# Shaping a minibinder for a BLUF domain protein

The starting design is a 72-residue, three-helix minibinder that lies across the strands and neighbouring helices of its target, a BLUF domain-containing protein from Sphingomonadales. All structures and binding outcomes here are computed predictions, not measurements.

Target sequence, possibly one domain of the protein: MLQIVYISTATGTVDTAAILTTSRRNNARDGLTGLLYTNGKRFLQVLEGDIANVERALGRIDADPRHRAMVVLSSRDVNAREFGGWAMAERVAGDDGDAFVARVRALVAQASPSVRATFDGFVQLHRAA

Starting binder: MKKKIFSREELIQEFIEEAKEELENGKYDINTLMELVFIYFFTSRSPDLSDKEKELVKELGKLIEEFFKKLQ

Folding the sequences together gives this model.
Amino acid sequence: MLQIVYISTATGTVDTAAILTTSRRNNARDGLTGLLYTNGKRFLQVLEGDIANVERALGRIDADPRHRAMVVLSSRDVNAREFGGWAMAERVAGDDGDAFVARVRALVAQASPSVRATFDGFVQLHRAA
Amino acid sequence: MKKKIFSREELIQEFIEEAKEELENGKYDINTLMELVFIYFFTSRSPDLSDKEKELVKELGKLIEEFFKKLQ
């Protein structure tokens, strides 16, 4: 199956809750798992699933006027889903960082030891601040 | 709608420049760190990095470490 990771820039004031709700519904319908991160200014999304469905979803996302400048960070053929199910992660300015970081940590728990160690280092620094 | 046109290389370069400005100005924003970590993590796993992109990803990793030190 295909795993695509992209980042993009929001084009204005973003209704983050509406975008996350729509993305969750569309991805569940299309058998896609992954992660959506946003801070209101940028979107970062991981999409994994059947290649045709991932490519179709990317086409809709690229055409969406609520963001621009989509850049694919990674395109990998994966043998199994790395994100388990559909996972939603959101961080907006002023949000409780501990709750968000805990959600992202749970999502990367199935990743390789080196990936988890990198993220755990970030989490420890966030808690100390 | 105006687009800032980015290849992956140009995007990584822009994030490096923004991160350096924040470090120089003493603005240690957790959102910047989160973006750097996500970009670093996912680009490091990409099988098709150019030699230039590999160099930029190494520089990005050094900046993440510097942010970690400043937030301690």

The binder's first helix rests Arg8, Leu11 and Phe15 on the target's strands. Its second supplies Met34, Phe38, Phe41 and Phe42 to a largely hydrophobic surface, and its third reaches a target helix through Phe68. Binder Glu18 and Glu35 form salt bridges with target Arg42. Each design below is made from, and compared with, the best so far, called the parent sequence.

## The rim and the strand face

What does Ile30→Val + Gln72→Met do, when binder Ile30 only grazes target His126 and Gln72 has no lasting contact? Predicted binding stays about the same, so the parent sequence is kept. Val30 meets target Phe100, while Met72 finds no steady partner. Trimming a peripheral side chain seems to matter little.

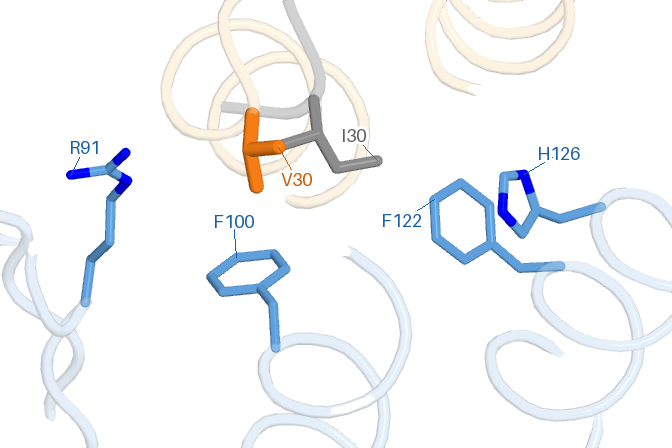
Ile30→Val, with the old side chain gray, the new one orange, and target residues including Phe100 and His126 blue. In every panel, a dashed line is a polar contact in that particular model; only those that persist from model to model count as bonds in the text.

Binder Leu11 touches target Ile7 and Val71, while Phe38 touches target Leu35, Tyr37 and Leu44. How does Leu11→Phe + Phe38→Leu fare? The modelled interaction gets stronger, and this becomes the parent sequence. Phe11 keeps the same partners, and Leu38 retains target Tyr37 and Leu44. A ring may cover the strands more fully, or leucine may fit the centre more easily; neither substitution is tested alone.

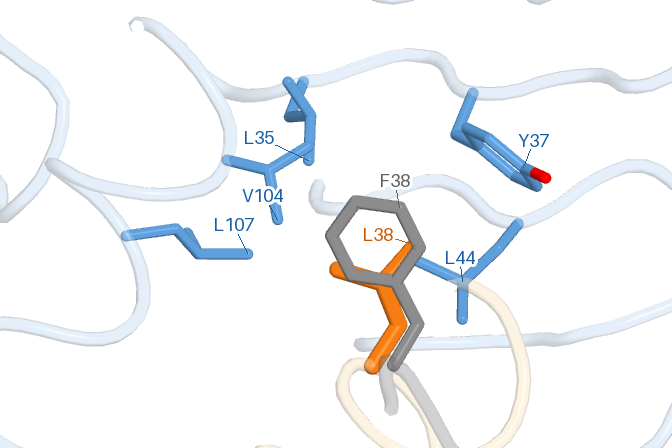
Phe38→Leu beside target Leu35, Tyr37 and Leu44.

Binder Arg8 lies against target Leu73 and hydrogen-bonds to its backbone, while Leu71 just brushes target Leu125. What follows from Arg8→Tyr + Leu71→Phe? Computed binding goes down, and the pair is dropped. Tyr8 still touches target Leu73 but makes no hydrogen bond, a loss that Phe71's new contact with target Asp95 may not repay.

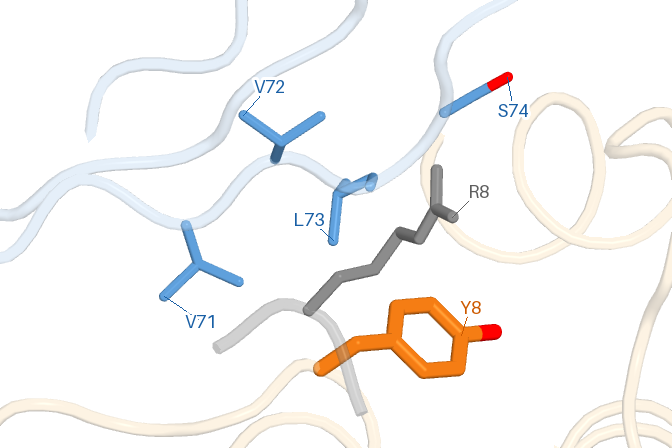
Arg8→Tyr beside the target strand from Val71 to Ser74.

How about Arg8→Gln + Leu71→Ile, which keeps a polar side chain by target Leu73 and an aliphatic one by target Leu125? This design is a poorer predicted binder. Gln8 only skims the strand, and Ile71 has no stable contact. Glutamine can donate hydrogen bonds, but may be too short to replace arginine here.

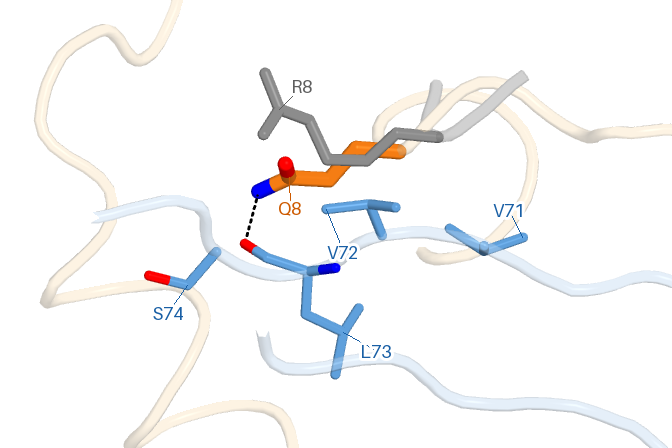
Arg8→Gln near target Val71, Val72 and Leu73.

In the second helix, binder Ile39 meets target Ile7, and Phe42 sits among target Val5, Leu44, Val46, Phe83 and Leu107. What if Ile39→Phe + Phe42→Leu moves the ring by a helical turn? Predicted binding is much weaker. Phe39 meets target Leu73 instead, Leu42 misses target Phe83 and Leu107, and binder Glu35 loses its salt bridge. The smaller residue probably leaves the pocket underfilled.

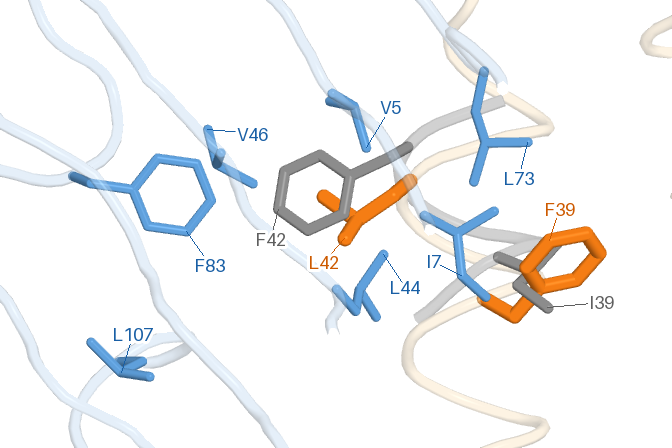
Ile39→Phe + Phe42→Leu among target Val5, Ile7, Leu73, Phe83 and Leu107.

Binder Phe11 covers target Ile7 and Val71, and Ser46, in a loop, touches target Ser74. Where does Phe11→Leu + Ser46→Asn lead? It is predicted to impair binding. Leu11 keeps the same partners, and Asn46 adds a hydrogen bond to the backbone of target Leu73, while binder Arg8 switches its bond to target Val72. Either the lost ring or the rearranged bonding could be responsible.

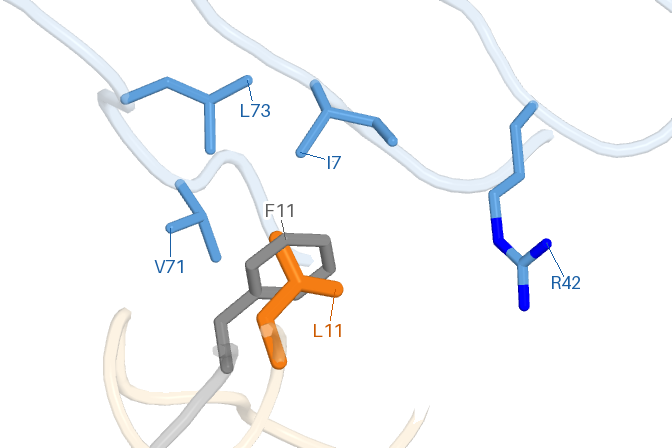
Phe11→Leu beside target Ile7 and Val71.

What does Ile39→Leu + Phe42→Tyr do at the binder positions facing target Ile7 and the Phe83 pocket? The modelled interaction gets weaker. Leu39 moves to target Leu73, and Tyr42 retains target Val5, Leu44 and Val46 but loses Phe83 and Leu107. A hydroxyl may be hard to accommodate in this nonpolar pocket, though the change at position 39 could also contribute.

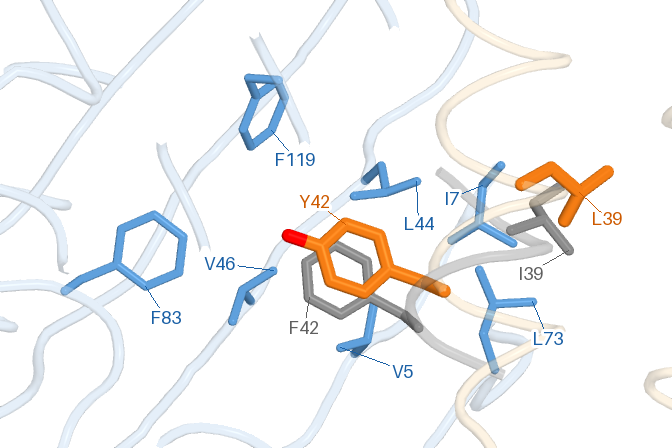
Ile39→Leu + Phe42→Tyr among target Val5, Ile7, Leu44, Val46 and Phe83.

## Along the target's helices

Binder Asn31 lightly touches target Tyr37, Asn39 and Arg91, while Phe68 rests on target Gly121 and Phe122. What comes of Asn31→Asp + Phe68→Tyr? Computed binding goes up, and both substitutions join the parent sequence. Asp31 settles against target Asn39, and Tyr68 against target Thr118 and Gly121. A negative charge may suit the neighbourhood of target Arg91, or a more polar ring the interface edge, but their effects cannot be separated.

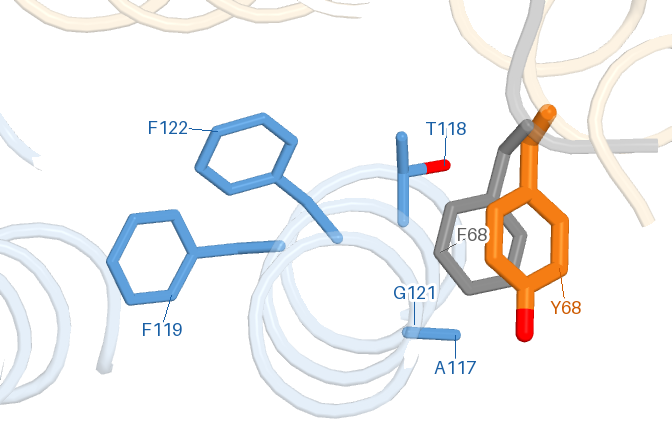
Phe68→Tyr beside target Thr118, Gly121 and Phe122.

Binder Ile5, in the opening loop, has no steady partner, and Ile30 now touches target Phe122 and Leu125. Does Ile5→Glu + Ile30→Trp alter the outcome? Predicted binding is essentially unchanged, and the parent sequence stands. Glu5 remains free, while Trp30 reaches target Asp95 through Gly97 and Phe100, hydrogen-bonding to the Asp95 backbone. The binder shifts, and its Leu33 and Met34 leave target Phe122, so gains and losses may cancel.

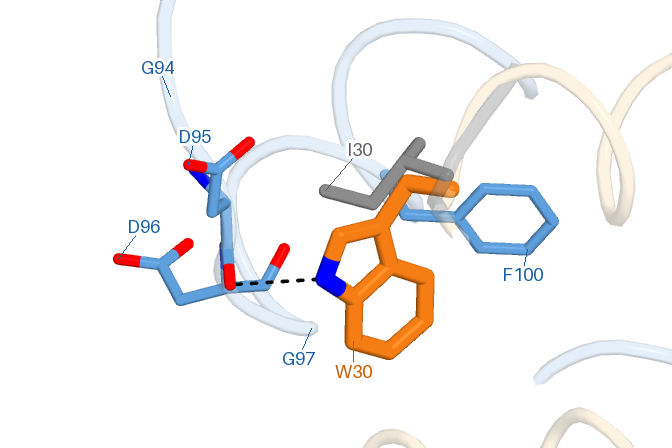
Ile30→Trp near target Asp95, Asp96, Gly97 and Phe100, with the old binder laid onto the new pose.

What happens with Arg8→Tyr + Phe41→Gln, given that binder Arg8 bonds to target Leu73 and Phe41 leans on target Leu107 and Val108? Computed binding falls sharply. Tyr8 touches target Val71 and Leu73 without the hydrogen bond, and Gln41 holds no steady contact. The earlier design containing Tyr8 suffered less, which suggests a cost for uncovering this hydrophobic patch, although the two differ elsewhere too.

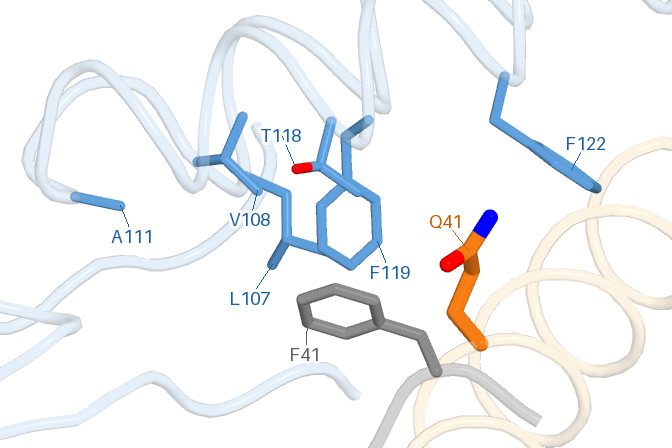
Phe41→Gln near target Leu107, Val108 and Ala111.

Binder Phe11 spans target Ile7, Val71 and Leu73, and Met34 nestles among target Tyr37, Phe100, Phe119 and Phe122. How does the more polar pairing Phe11→Tyr + Met34→Gln do? It makes a poorer predicted binder. Tyr11 hydrogen-bonds to target Arg42 and Gln34 to target Tyr37, but they give up target Leu73, Phe119 and Phe122. The new bonds probably fail to offset the lost hydrophobic contact and the cost of taking polar groups out of water.

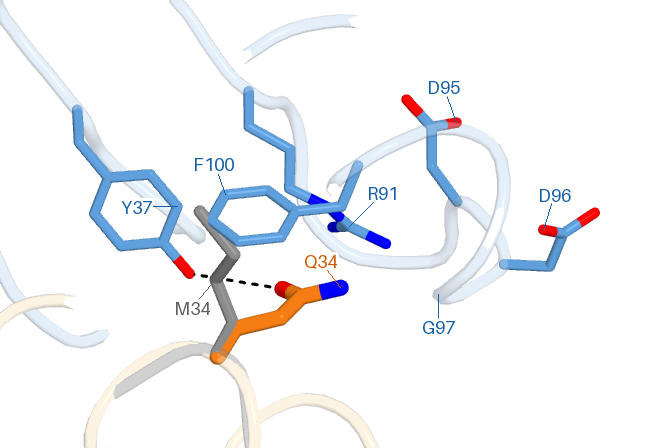
Met34→Gln near target Tyr37, Arg91 and Phe100, with the old binder superimposed on the new pose.

## The central strands and their polar borders

Binder Lys2 makes glancing contact with target Arg68, and Leu38 now sits against target Tyr37 and Val104. What is the effect of Lys2→Val + Leu38→Ile? Predicted binding is weaker. Val2 has no regular partner, and Ile38 touches target Tyr37, Leu44 and Leu107. Elsewhere, binder Asp31 loses target Asn39 and binder Tyr68 loses target Gly121. The local contacts offer no clear explanation, though isoleucine's branching near the backbone may alter how the helix sits.

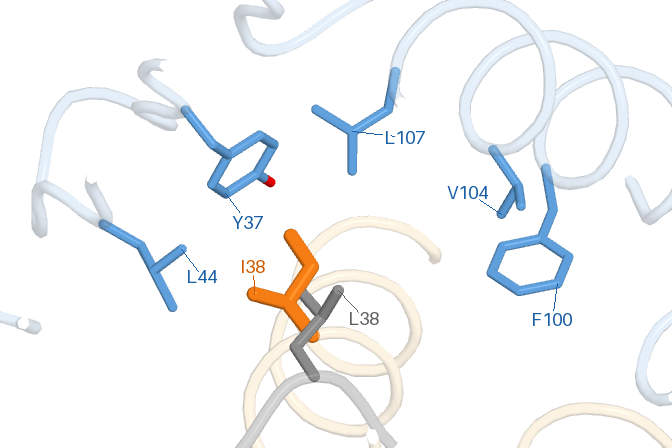
Leu38→Ile among target Tyr37, Leu44, Val104 and Leu107.

Binder Glu35 hydrogen-bonds to target Asn39 and pairs with target Arg42, while Arg8 holds the target's Leu73 backbone. What if Arg8→Lys + Glu35→Asp shortens both but preserves their charges? The modelled interaction weakens. The new residues keep those bonds, but the pose shifts, and binder Ile30, Leu33 and Met34 all leave target Phe122. Reaching the same partners with shorter side chains may pull the binder off its hydrophobic seat.

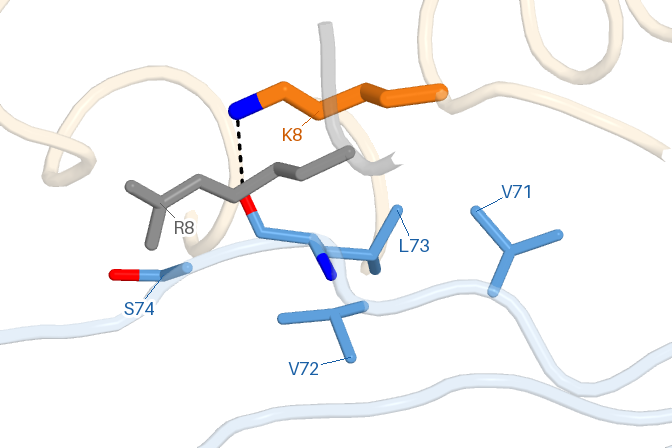
Arg8→Lys alongside target Val71 through Ser74.

With binder Phe42 in the target's Phe83 pocket and third-helix Ile64 against target Thr118, how does Phe42→Val + Ile64→Phe turn out? Computed binding drops. Val42 reaches only target Val5 and Leu73, while Phe64 simply keeps target Thr118. As with leucine, the likely problem at position 42 is a side chain too small for the pocket.

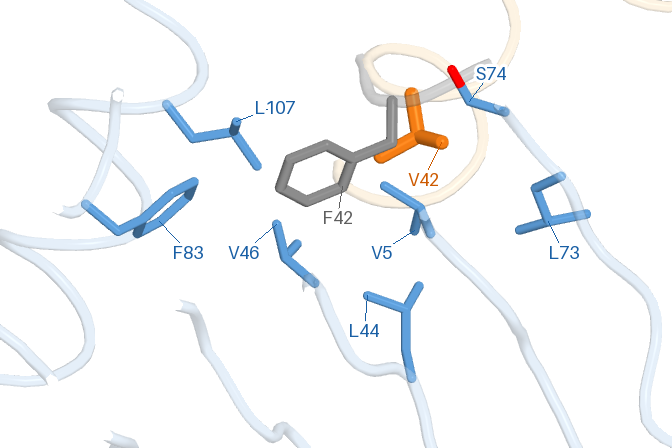
Phe42→Val among target Val5, Leu44, Val46, Leu73 and Phe83.

Binder Arg45 forms a salt bridge with target Glu82 but also lies against the like-charged target Arg76, and Ser46 touches target Ser74. Which way does Arg45→Gln + Ser46→Leu tip the balance? The pair is predicted to impair binding. Gln45 makes no lasting contact, while Leu46 stays on target Ser74. The salt bridge and arginine's packing may be worth more than relief from repulsion.

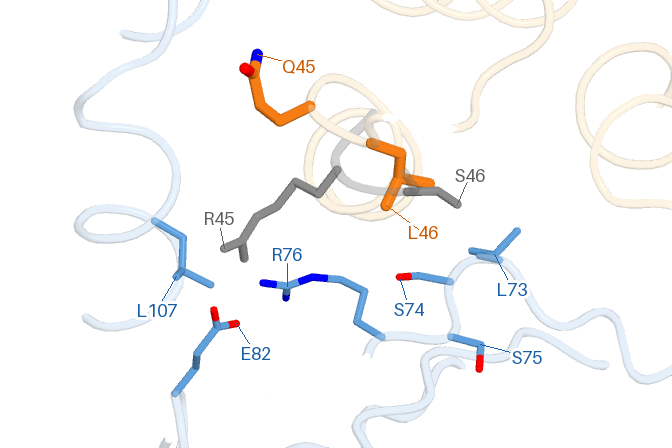
Arg45→Gln + Ser46→Leu near target Ser74, Arg76 and Glu82.

What about Glu35→Lys + Tyr40→Phe, where binder Glu35 engages target Asn39 and Arg42, and Tyr40 touches target Val115? The result is a far poorer predicted binder. Lys35 scarcely reaches target Asn39, Phe40 has no stable contact, and binder Phe15 leaves target Arg42. Replacing a salt bridge with a like charge is the probable main cost.

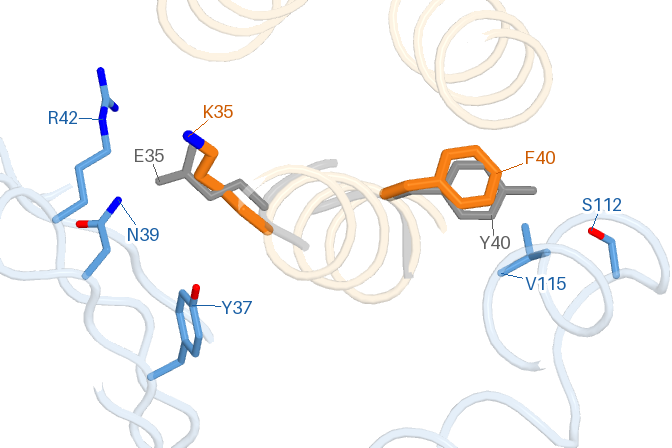
Glu35→Lys + Tyr40→Phe near target Asn39, Arg42 and Val115.

How does Arg8→Asp + Glu35→Gly fare, replacing the binder's partners for the target's Leu73 backbone, Asn39 and Arg42? Predicted binding is far weaker. The binder cannot be placed reliably, so no new contacts can be assigned. Aspartate cannot donate arginine's hydrogen bond, and glycine both removes a charge and tends to destabilize helices, any of which could contribute.

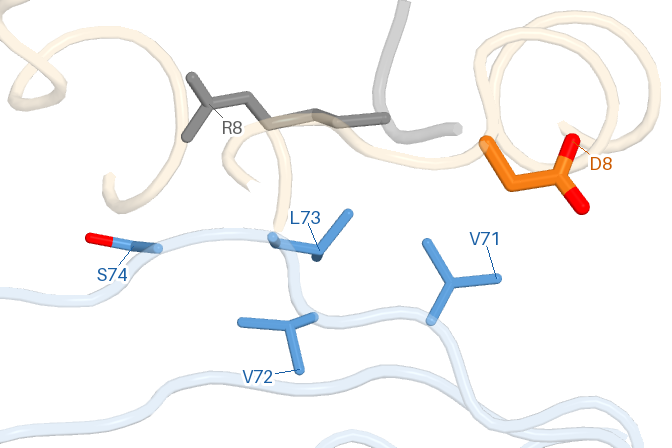
Arg8→Asp with target Val71, Val72, Leu73 and Ser74.

## The whole interface

The best design carries Leu11→Phe + Asn31→Asp + Phe38→Leu + Phe68→Tyr. It is a far better predicted binder than the start, and its interface is modelled with confidence.

Final binder: MKKKIFSREEFIQEFIEEAKEELENGKYDIDTLMELVLIYFFTSRSPDLSDKEKELVKELGKLIEEFYKKLQ

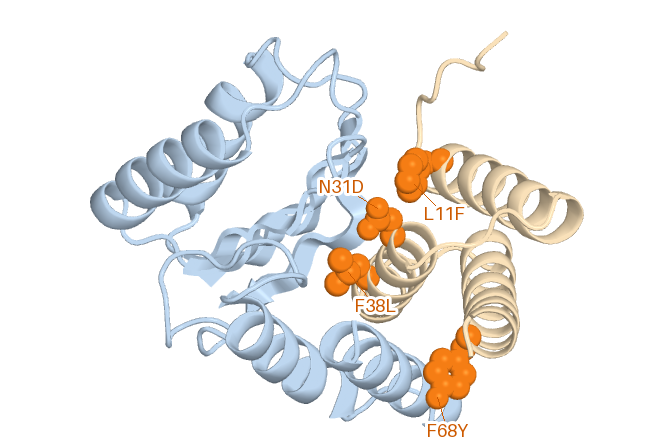
The final complex, with the target pale blue, the binder pale orange, and side chains that differ from the start as orange spheres.

Because the substitutions came in pairs, preferences at single positions are inferences. The predictions favor a hydrophobic centre on the binder's second helix: Phe42 in the pocket by target Phe83, Phe41 against target Leu107 and Val108, Met34 among the target's aromatic rings, and Leu38 and Ile39 alongside. Binder Phe11 covers the strands, while Asp31 and Tyr68 suit the margins. Position 30 tolerates both smaller and larger hydrophobic side chains.

Around that centre, the predictions favor long, charged binder residues: Arg8 for the target's Leu73 backbone, Glu35 for target Asn39 and Arg42, and Arg45 for target Glu82. They argue against shortening, removing or reversing these charged groups, shrinking or hydroxylating binder Phe42, and trading hydrophobic contact at binder positions 11, 34 and 41 for polar groups, even when new hydrogen bonds appear.